# Substitutions in a minibinder designed against bacterial TsaE

The starting design was a 68-residue minibinder that laid two helices against TsaE, a bacterial tRNA threonylcarbamoyladenosine biosynthesis protein. All structures and effects described here came from computational prediction, and none was measured.

Target sequence: MNMIEKNENKINKIVINSKEAMADLGAKISKILEKGDVLLLIGDLGSGKTTFVKGIVGTAFSPSFTLLNKYDFKDTRIYHLDFYRLEKPDFDLFMELEEVEDEIIIVEWPKFDLPIFKNATVLEFVLKDGYREILVRGEKASEYCSILNKS

Starting binder sequence: DRRRLLLKARKEASFLFRFLVANSSSPKAGEYVAFAKEFVREKFKEFSPDMREAFIKEFKKLLDELLQ

The site comprised a target helix bearing F91, D92, F94, M95 and E98, together with neighbouring residues K88, P89 and F112 to P115, most of them in loops. Binder helix 1 placed F15, L16 and F19 on the nonpolar part of this surface and E12 against M95. Its R18 formed a salt bridge with target E98, while A22 and N23 met target D113, with N23 hydrogen bonding to the backbone. Binder helix 2 contributed Y32, F35, A36 and F39 around target P89 and F91, and a salt bridge from K43 to target D92.

Each variant was made from, and compared with, the best design up to that point, termed the baseline. Substitutions always refer to the binder.

## 1. F39Y

Binder F39, in helix 2, lay against target F91, D92 and M95. Changing it to tyrosine improved predicted binding, and the variant became the baseline. Y39 kept all three contacts and added a hydrogen bond to D92, while binder L16 gained contact with M95. Tyrosine probably suited this boundary between nonpolar and charged surface because its ring covered the former and its hydroxyl engaged the latter.

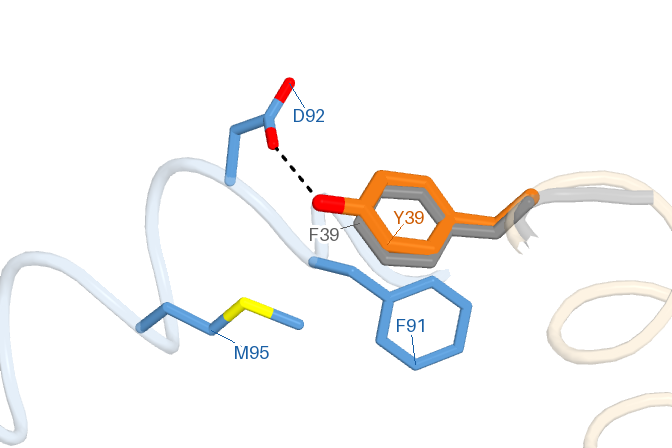
The F39Y substitution beside target F91, D92 and M95, with the old side chain in gray, the new one in orange and target residues in blue. The close-ups each come from a single predicted structure, whose polar contacts are dashed; the description keeps to bonds found in a majority of the models.

## 2. L16V

Valine replaced L16, a helix 1 residue that touched target F91 and M95. Predicted binding was reduced, and leucine was retained. V16 made no consistent contact with the target, and binder F35 lost F91, although binder F15 picked it up. In this setting, the shorter side chain apparently could not reach the surface that leucine had covered.

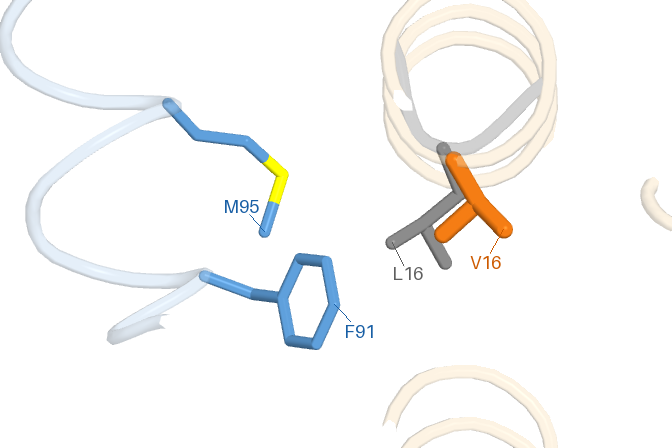
The L16V substitution with target F91 and M95.

## 3. F15T

The ring of binder F15 spanned target F94, M95, E98 and P115. With threonine in its place, predicted binding was reduced, so the baseline stood. T15 hydrogen bonded to E98 and still met F94 and M95, but not P115. Binder L16 and Y39 lost M95, and F35 lost F91. Binder K43 gained a salt bridge to target D92, but binder E12 also came close to that like-charged residue. The lost packing, the repulsion or both may have outweighed the new polar contacts.

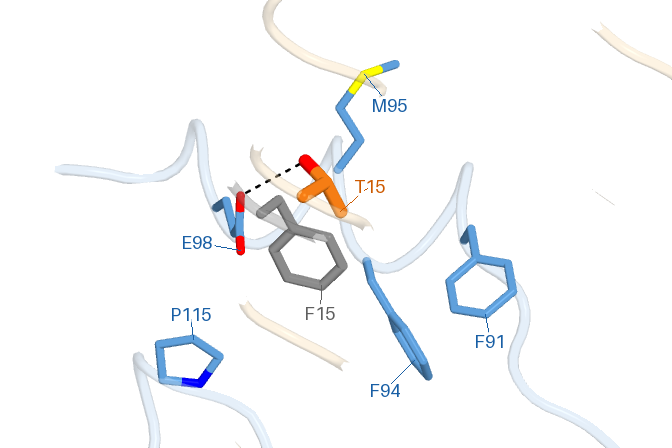
The F15T substitution with target F91, F94, M95, E98 and P115.

## 4. E12A+F15T+F17I

This variant altered three helix 1 residues: E12, which touched target M95; F15, which covered F94, M95, E98 and P115; and F17, which had no consistent target contact. The combination improved predicted binding, and all three substitutions were carried forward.

A12 only grazed M95, T15 met F94 and M95, and I17 stayed off the target. The packing losses at binder L16, F35 and Y39 recurred, but binder K8 and K11 now reached M95, and K11 also reached E99. Because F15T alone had been unfavorable, the difference lay in E12A, F17I or both. Removing an acidic side chain near target D92 was a plausible explanation, though it was not tested separately.

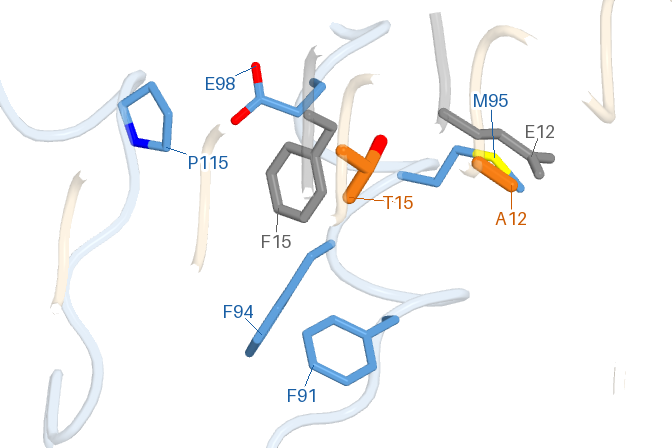
The F15T and E12A substitutions with target F91, F94, M95, E98 and P115.

## 5. L16F+R18K

In the new baseline, binder L16 rested on target F91, and R18 made only marginal contact with P115. Substituting phenylalanine and lysine, respectively, greatly reduced predicted binding, and neither was kept. K18 lay against P115, but F16 hardly reached F91 despite its size, and binder K8 lost M95. A rigid aromatic ring may have fitted poorly at position 16, although this variant could not separate the two effects.

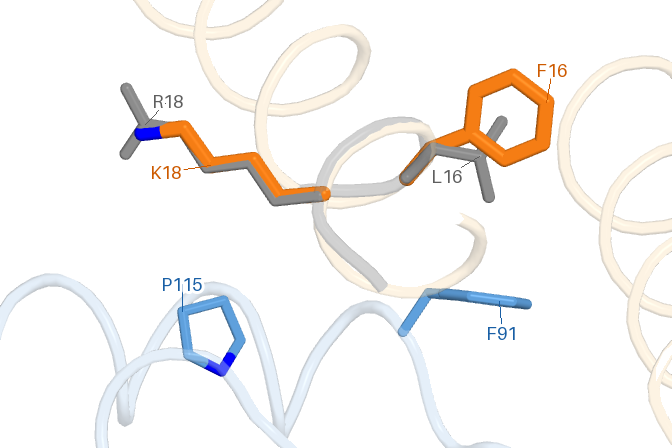
The L16F and R18K substitutions with target F91 and P115.

## 6. L16T+A36K

Binder L16 and A36 contacted target F91 from helix 1 and helix 2, respectively. Predicted binding was sharply reduced when they became threonine and lysine, and the variant was discarded. The binder could not be placed reliably on the target, so no new contacts could be assigned. Both substitutions brought polar groups to an aromatic contact, and lysine also added considerable length; either could have disrupted the fit around F91.

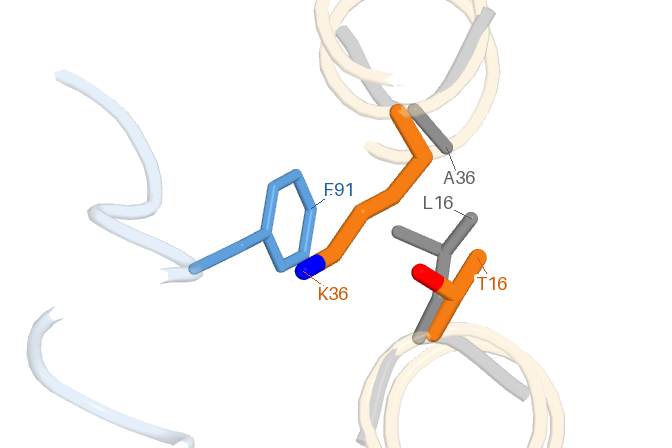
The A36K and L16T substitutions, overlaid on the earlier design's pose, with target F91.

## 7. L16V+A22V

Valine was introduced at two helix 1 positions: L16, which touched target F91, and A22, which touched D113. Predicted binding improved, making this variant the baseline. V22 extended its contacts along the target to L114 and P115, V16 maintained contact with F91, and binder E38 formed a salt bridge with target K88.

The additional methyl groups at position 22 probably filled space beside the loop, though A22V was never tested alone. Unlike in variant 2, V16 reached the target, suggesting that its fit depended on the surrounding binder residues.

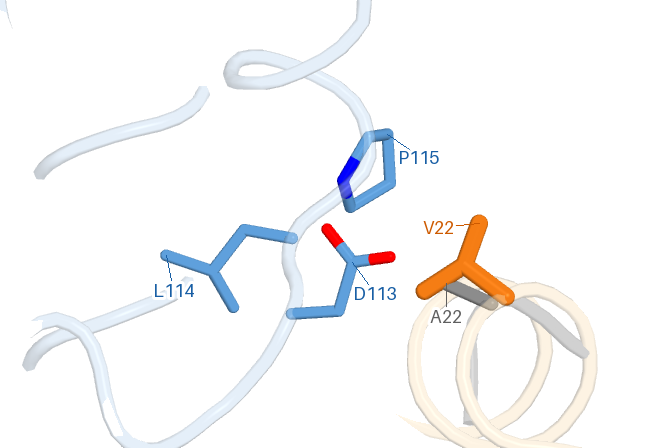
The A22V substitution with target D113, L114 and P115.

## 8. V22P

Binder V22, seated against target D113, L114 and P115, was changed to proline. A large reduction in predicted binding followed, and valine stayed. P22 retained only a faint contact with D113, and the salt bridge from binder E38 to target K88 disappeared. Proline lacks a backbone amide hydrogen, so it may have distorted this part of helix 1 as well as giving up the packing of valine.

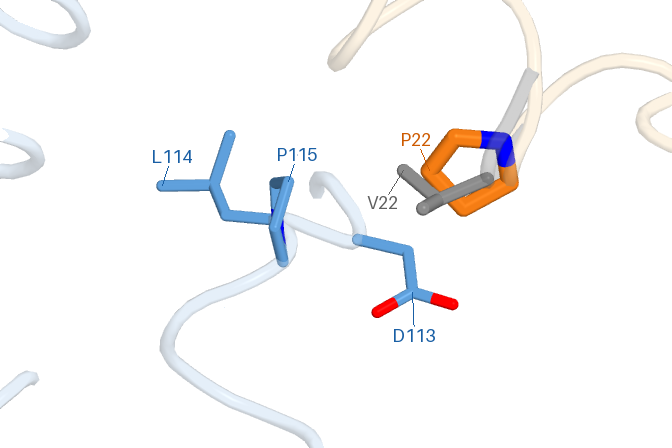
The V22P substitution with target D113, L114 and P115.

## 9. V16R+A36M+Y39V

Binder V16, A36 and Y39 all bordered target F91, and Y39 also hydrogen bonded to D92. Their replacement by arginine, methionine and valine greatly reduced predicted binding, leaving the baseline in place.

All three new residues still touched F91, but V39 had no contact with D92. The links from binder K11 to target E99 and from binder E38 to target K88 were also lost. Binder T15 gained a hydrogen bond to E98, and F35 regained F91. Crowding around F91, a charge beside its ring and the missing tyrosine hydroxyl were all possible causes.

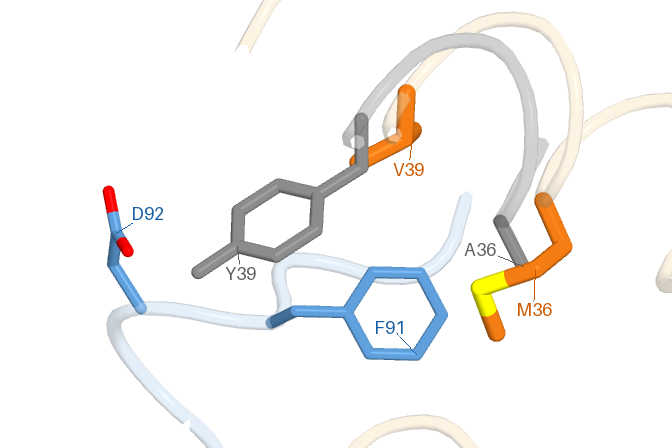
The Y39V and A36M substitutions with target F91 and D92.

## 10. V22A+A36V+Y39H

These substitutions affected binder V22, against target D113 to P115; A36, against F91; and Y39, against F91 and D92. Together they reduced predicted binding and were not adopted. A22 touched only L114, while V36 and H39 met F91, with no hydrogen bond from H39 to D92. The result was consistent with useful roles for the valine at 22 and the tyrosine at 39, but the extra bulk at 36 could also have contributed.

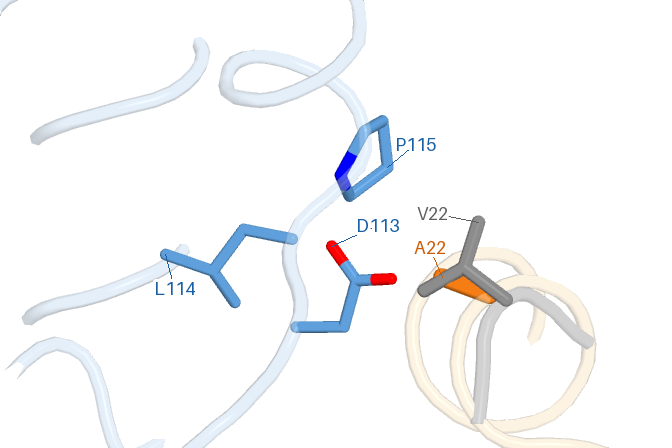
The V22A substitution with target D113, L114 and P115.

## 11. T15F+Y39F

The original phenylalanines were restored at binder T15, which touched target F94 and M95, and Y39, which touched F91 and hydrogen bonded to D92. Predicted binding was reduced, so threonine and tyrosine remained.

F15 spread across F91, F94, M95, E98 and P115, and F39 met F91 and M95 but not D92. Binder A12 and F35 gained contacts, whereas K11 lost M95, V16 lost F91 and F19 lost F112. The large ring at 15 may have gained its contacts at its neighbours' expense, and removal of the hydroxyl at 39 probably carried a cost, in line with variant 1.

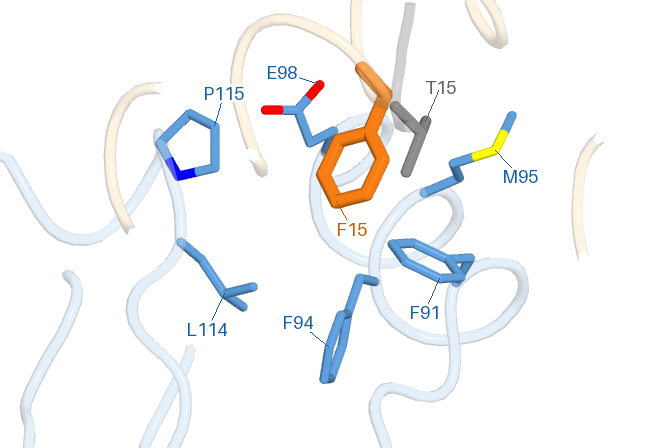
The T15F substitution with target F91, F94, M95, E98, L114 and P115.

## 12. K8H+K11R+F35E

Binder K8 and K11 touched target M95, with K11 also forming a salt bridge to E99, and F35 lay against K88 and P89. Histidine, arginine and glutamate at these positions left predicted binding essentially unchanged, and the baseline was kept. Each new residue preserved its predecessor's contacts, although binder E38 lost its salt bridge to K88. These positions appeared tolerant, unless opposing effects cancelled.

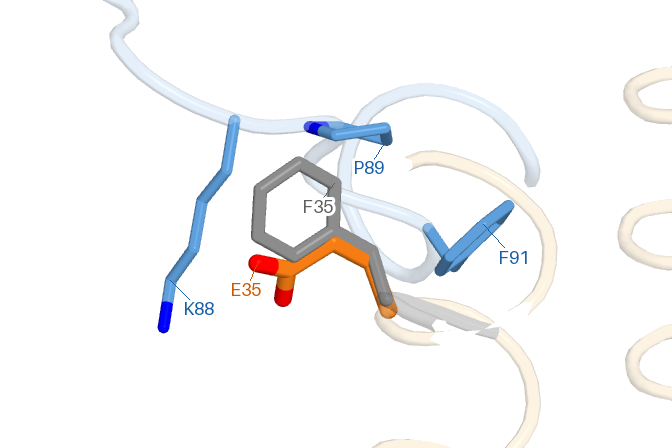
The F35E substitution with target K88, P89 and F91.

## 13. R18F+F19K

Binder R18 paired with target E98 and touched P115, while F19 sat among P89, F91, F94, F112 and L114. Changing them to phenylalanine and lysine caused a steep reduction in predicted binding, and the variant was rejected. No dependable bound arrangement emerged. Placing a charge in the hydrophobic pocket around position 19 was a likely cause, with loss of the E98 salt bridge possibly adding to it.

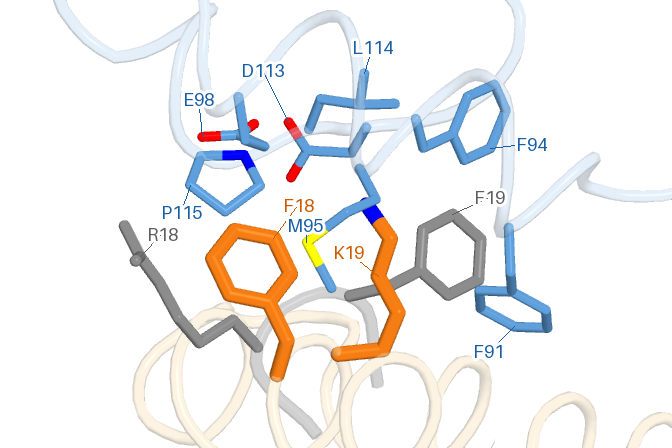
The F19K and R18F substitutions with target F91, F94, M95, E98, D113, L114 and P115.

## 14. R18K

Here lysine alone replaced binder R18, the partner of target E98 and P115. Predicted binding was about the same, and arginine was retained. K18 kept the positive charge but only brushed the two residues, suggesting that a close salt bridge was dispensable. This also pointed to L16F as the likelier problem in variant 5, although the baseline had since changed.

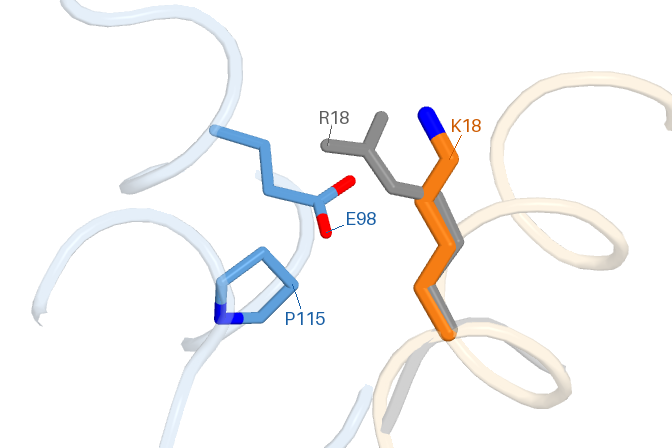
The R18K substitution with target E98 and P115.

## 15. R18H+F19E

Histidine replaced binder R18, beside target E98 and P115, and glutamate replaced F19, in the pocket lined by P89, F91, F94, F112 and L114. Predicted binding was strongly reduced, and both were dropped. The binder's position on the target was too uncertain to interpret. Together with variant 13, this suggested that the pocket accepted neither sign of charge, though position 18 had changed both times.

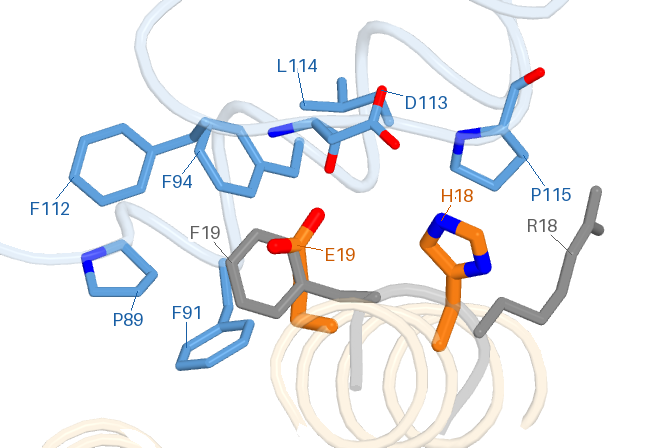
The F19E and R18H substitutions with target P89, F91, F94, F112, D113, L114 and P115.

## 16. R18Q+A36R+K43R

Binder R18 and K43 formed salt bridges with target E98 and D92, respectively, and A36 touched F91. With glutamine at 18 and arginines at 36 and 43, predicted binding was greatly reduced, so the baseline held. R43 preserved the bridge to D92, but Q18 lost E98 and scarcely met P115, and R36 made little contact with F91. A long, charged residue may not have fitted the space occupied by alanine, and the loss of charge at 18 may also have mattered.

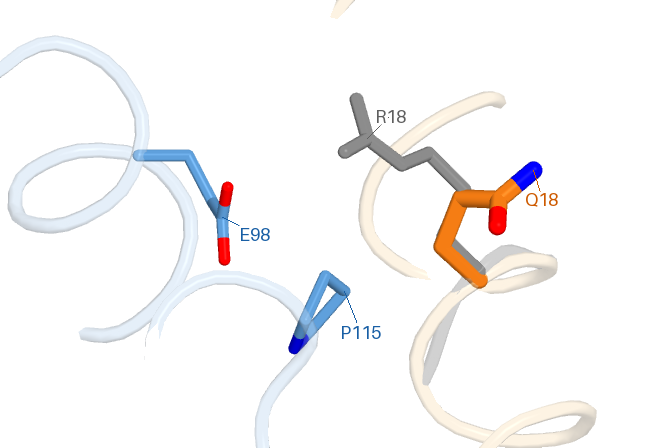
The R18Q substitution with target E98 and P115.

## 17. K8S+A12H

Binder K8, which rested on target M95, became serine, and A12, which only grazed it, became histidine. There was no appreciable change in predicted binding, and the substitutions were not carried forward. H12 now lay against M95 while S8 largely withdrew, so one contact may simply have replaced the other.

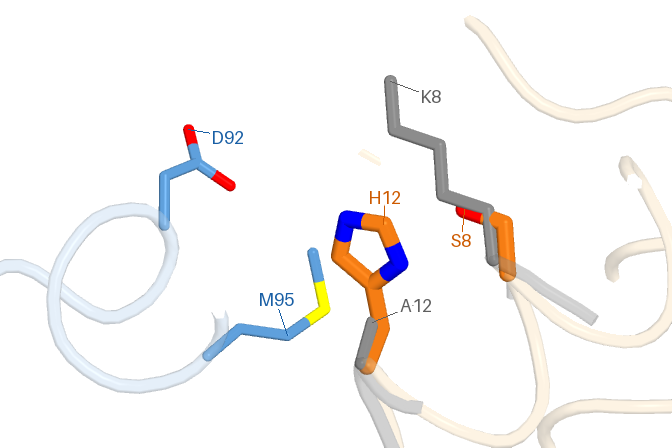
The A12H and K8S substitutions with target D92 and M95.

## 18. N23P+Y32N

Binder N23 hydrogen bonded to the backbone of target D113, and Y32 covered P89 and F112. Proline and asparagine at these positions reduced predicted binding by a wide margin, and the baseline was kept. The prediction yielded no trustworthy placement of the binder. Proline would remove the hydrogen-bonding side chain and could disturb helix 1, while asparagine would remove an aromatic contact; their contributions could not be separated.

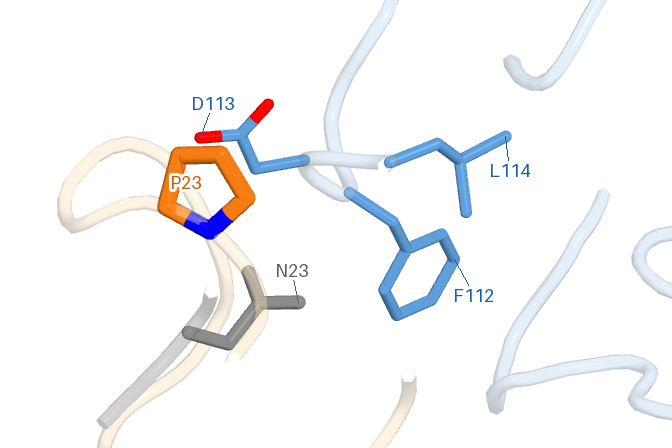
The N23P substitution, overlaid on the earlier design's pose, with target F112, D113 and L114.

## The final design and what the predictions favor

The best design was variant 7, which differed from the start by E12A+F15T+L16V+F17I+A22V+Y39F's reverse, F39Y. Its predicted binding was greatly improved over the starting design, and its interface was modelled with confidence.

Final binder sequence: DRRRLLLKARKAASTVIRFLVVNSSSPKAGEYVAFAKEYVREKFKEFSPDMREAFIKEFKKLLDELLQ

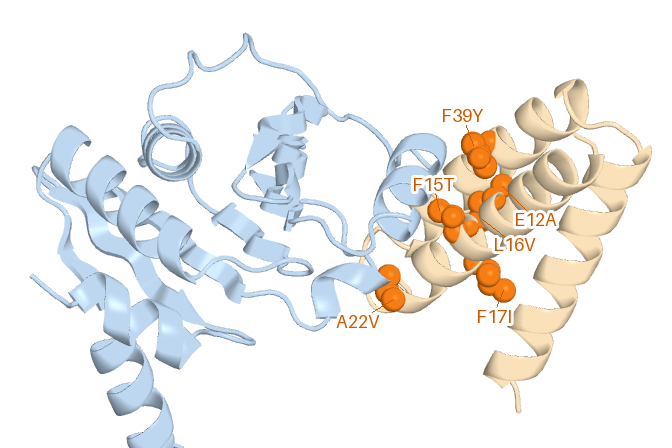
The whole final complex, with the target in pale blue, the binder in pale orange and the side chains that differ from the start as orange spheres.

The predictions favored a hydrophobic centre, with binder F19 in the pocket formed by target P89, F91, F94, F112 and L114, and Y32 alongside. Around target F91, they favored a modest aliphatic residue at binder position 16, alanine at 36 and a tyrosine at 39 able to hydrogen bond to D92. Along target D113 to P115, valine at 22 and the backbone hydrogen bond from N23 were part of the best arrangement. Threonine at 15 was favored only in company with A12 and I17.

At the rim, positive binder residues at 11, 18 and 43 complemented target E99, E98 and D92, with lysine and arginine apparently interchangeable at 11 and 18. Positions 8, 12 and 35 tolerated some variation. The predictions argued against charge at 19, aromatic bulk or polar groups at 16, larger residues at 36, proline at 22 or 23, and possibly an acidic residue at 12. Most of these cautions came from combined substitutions, so they were less certain for any single position.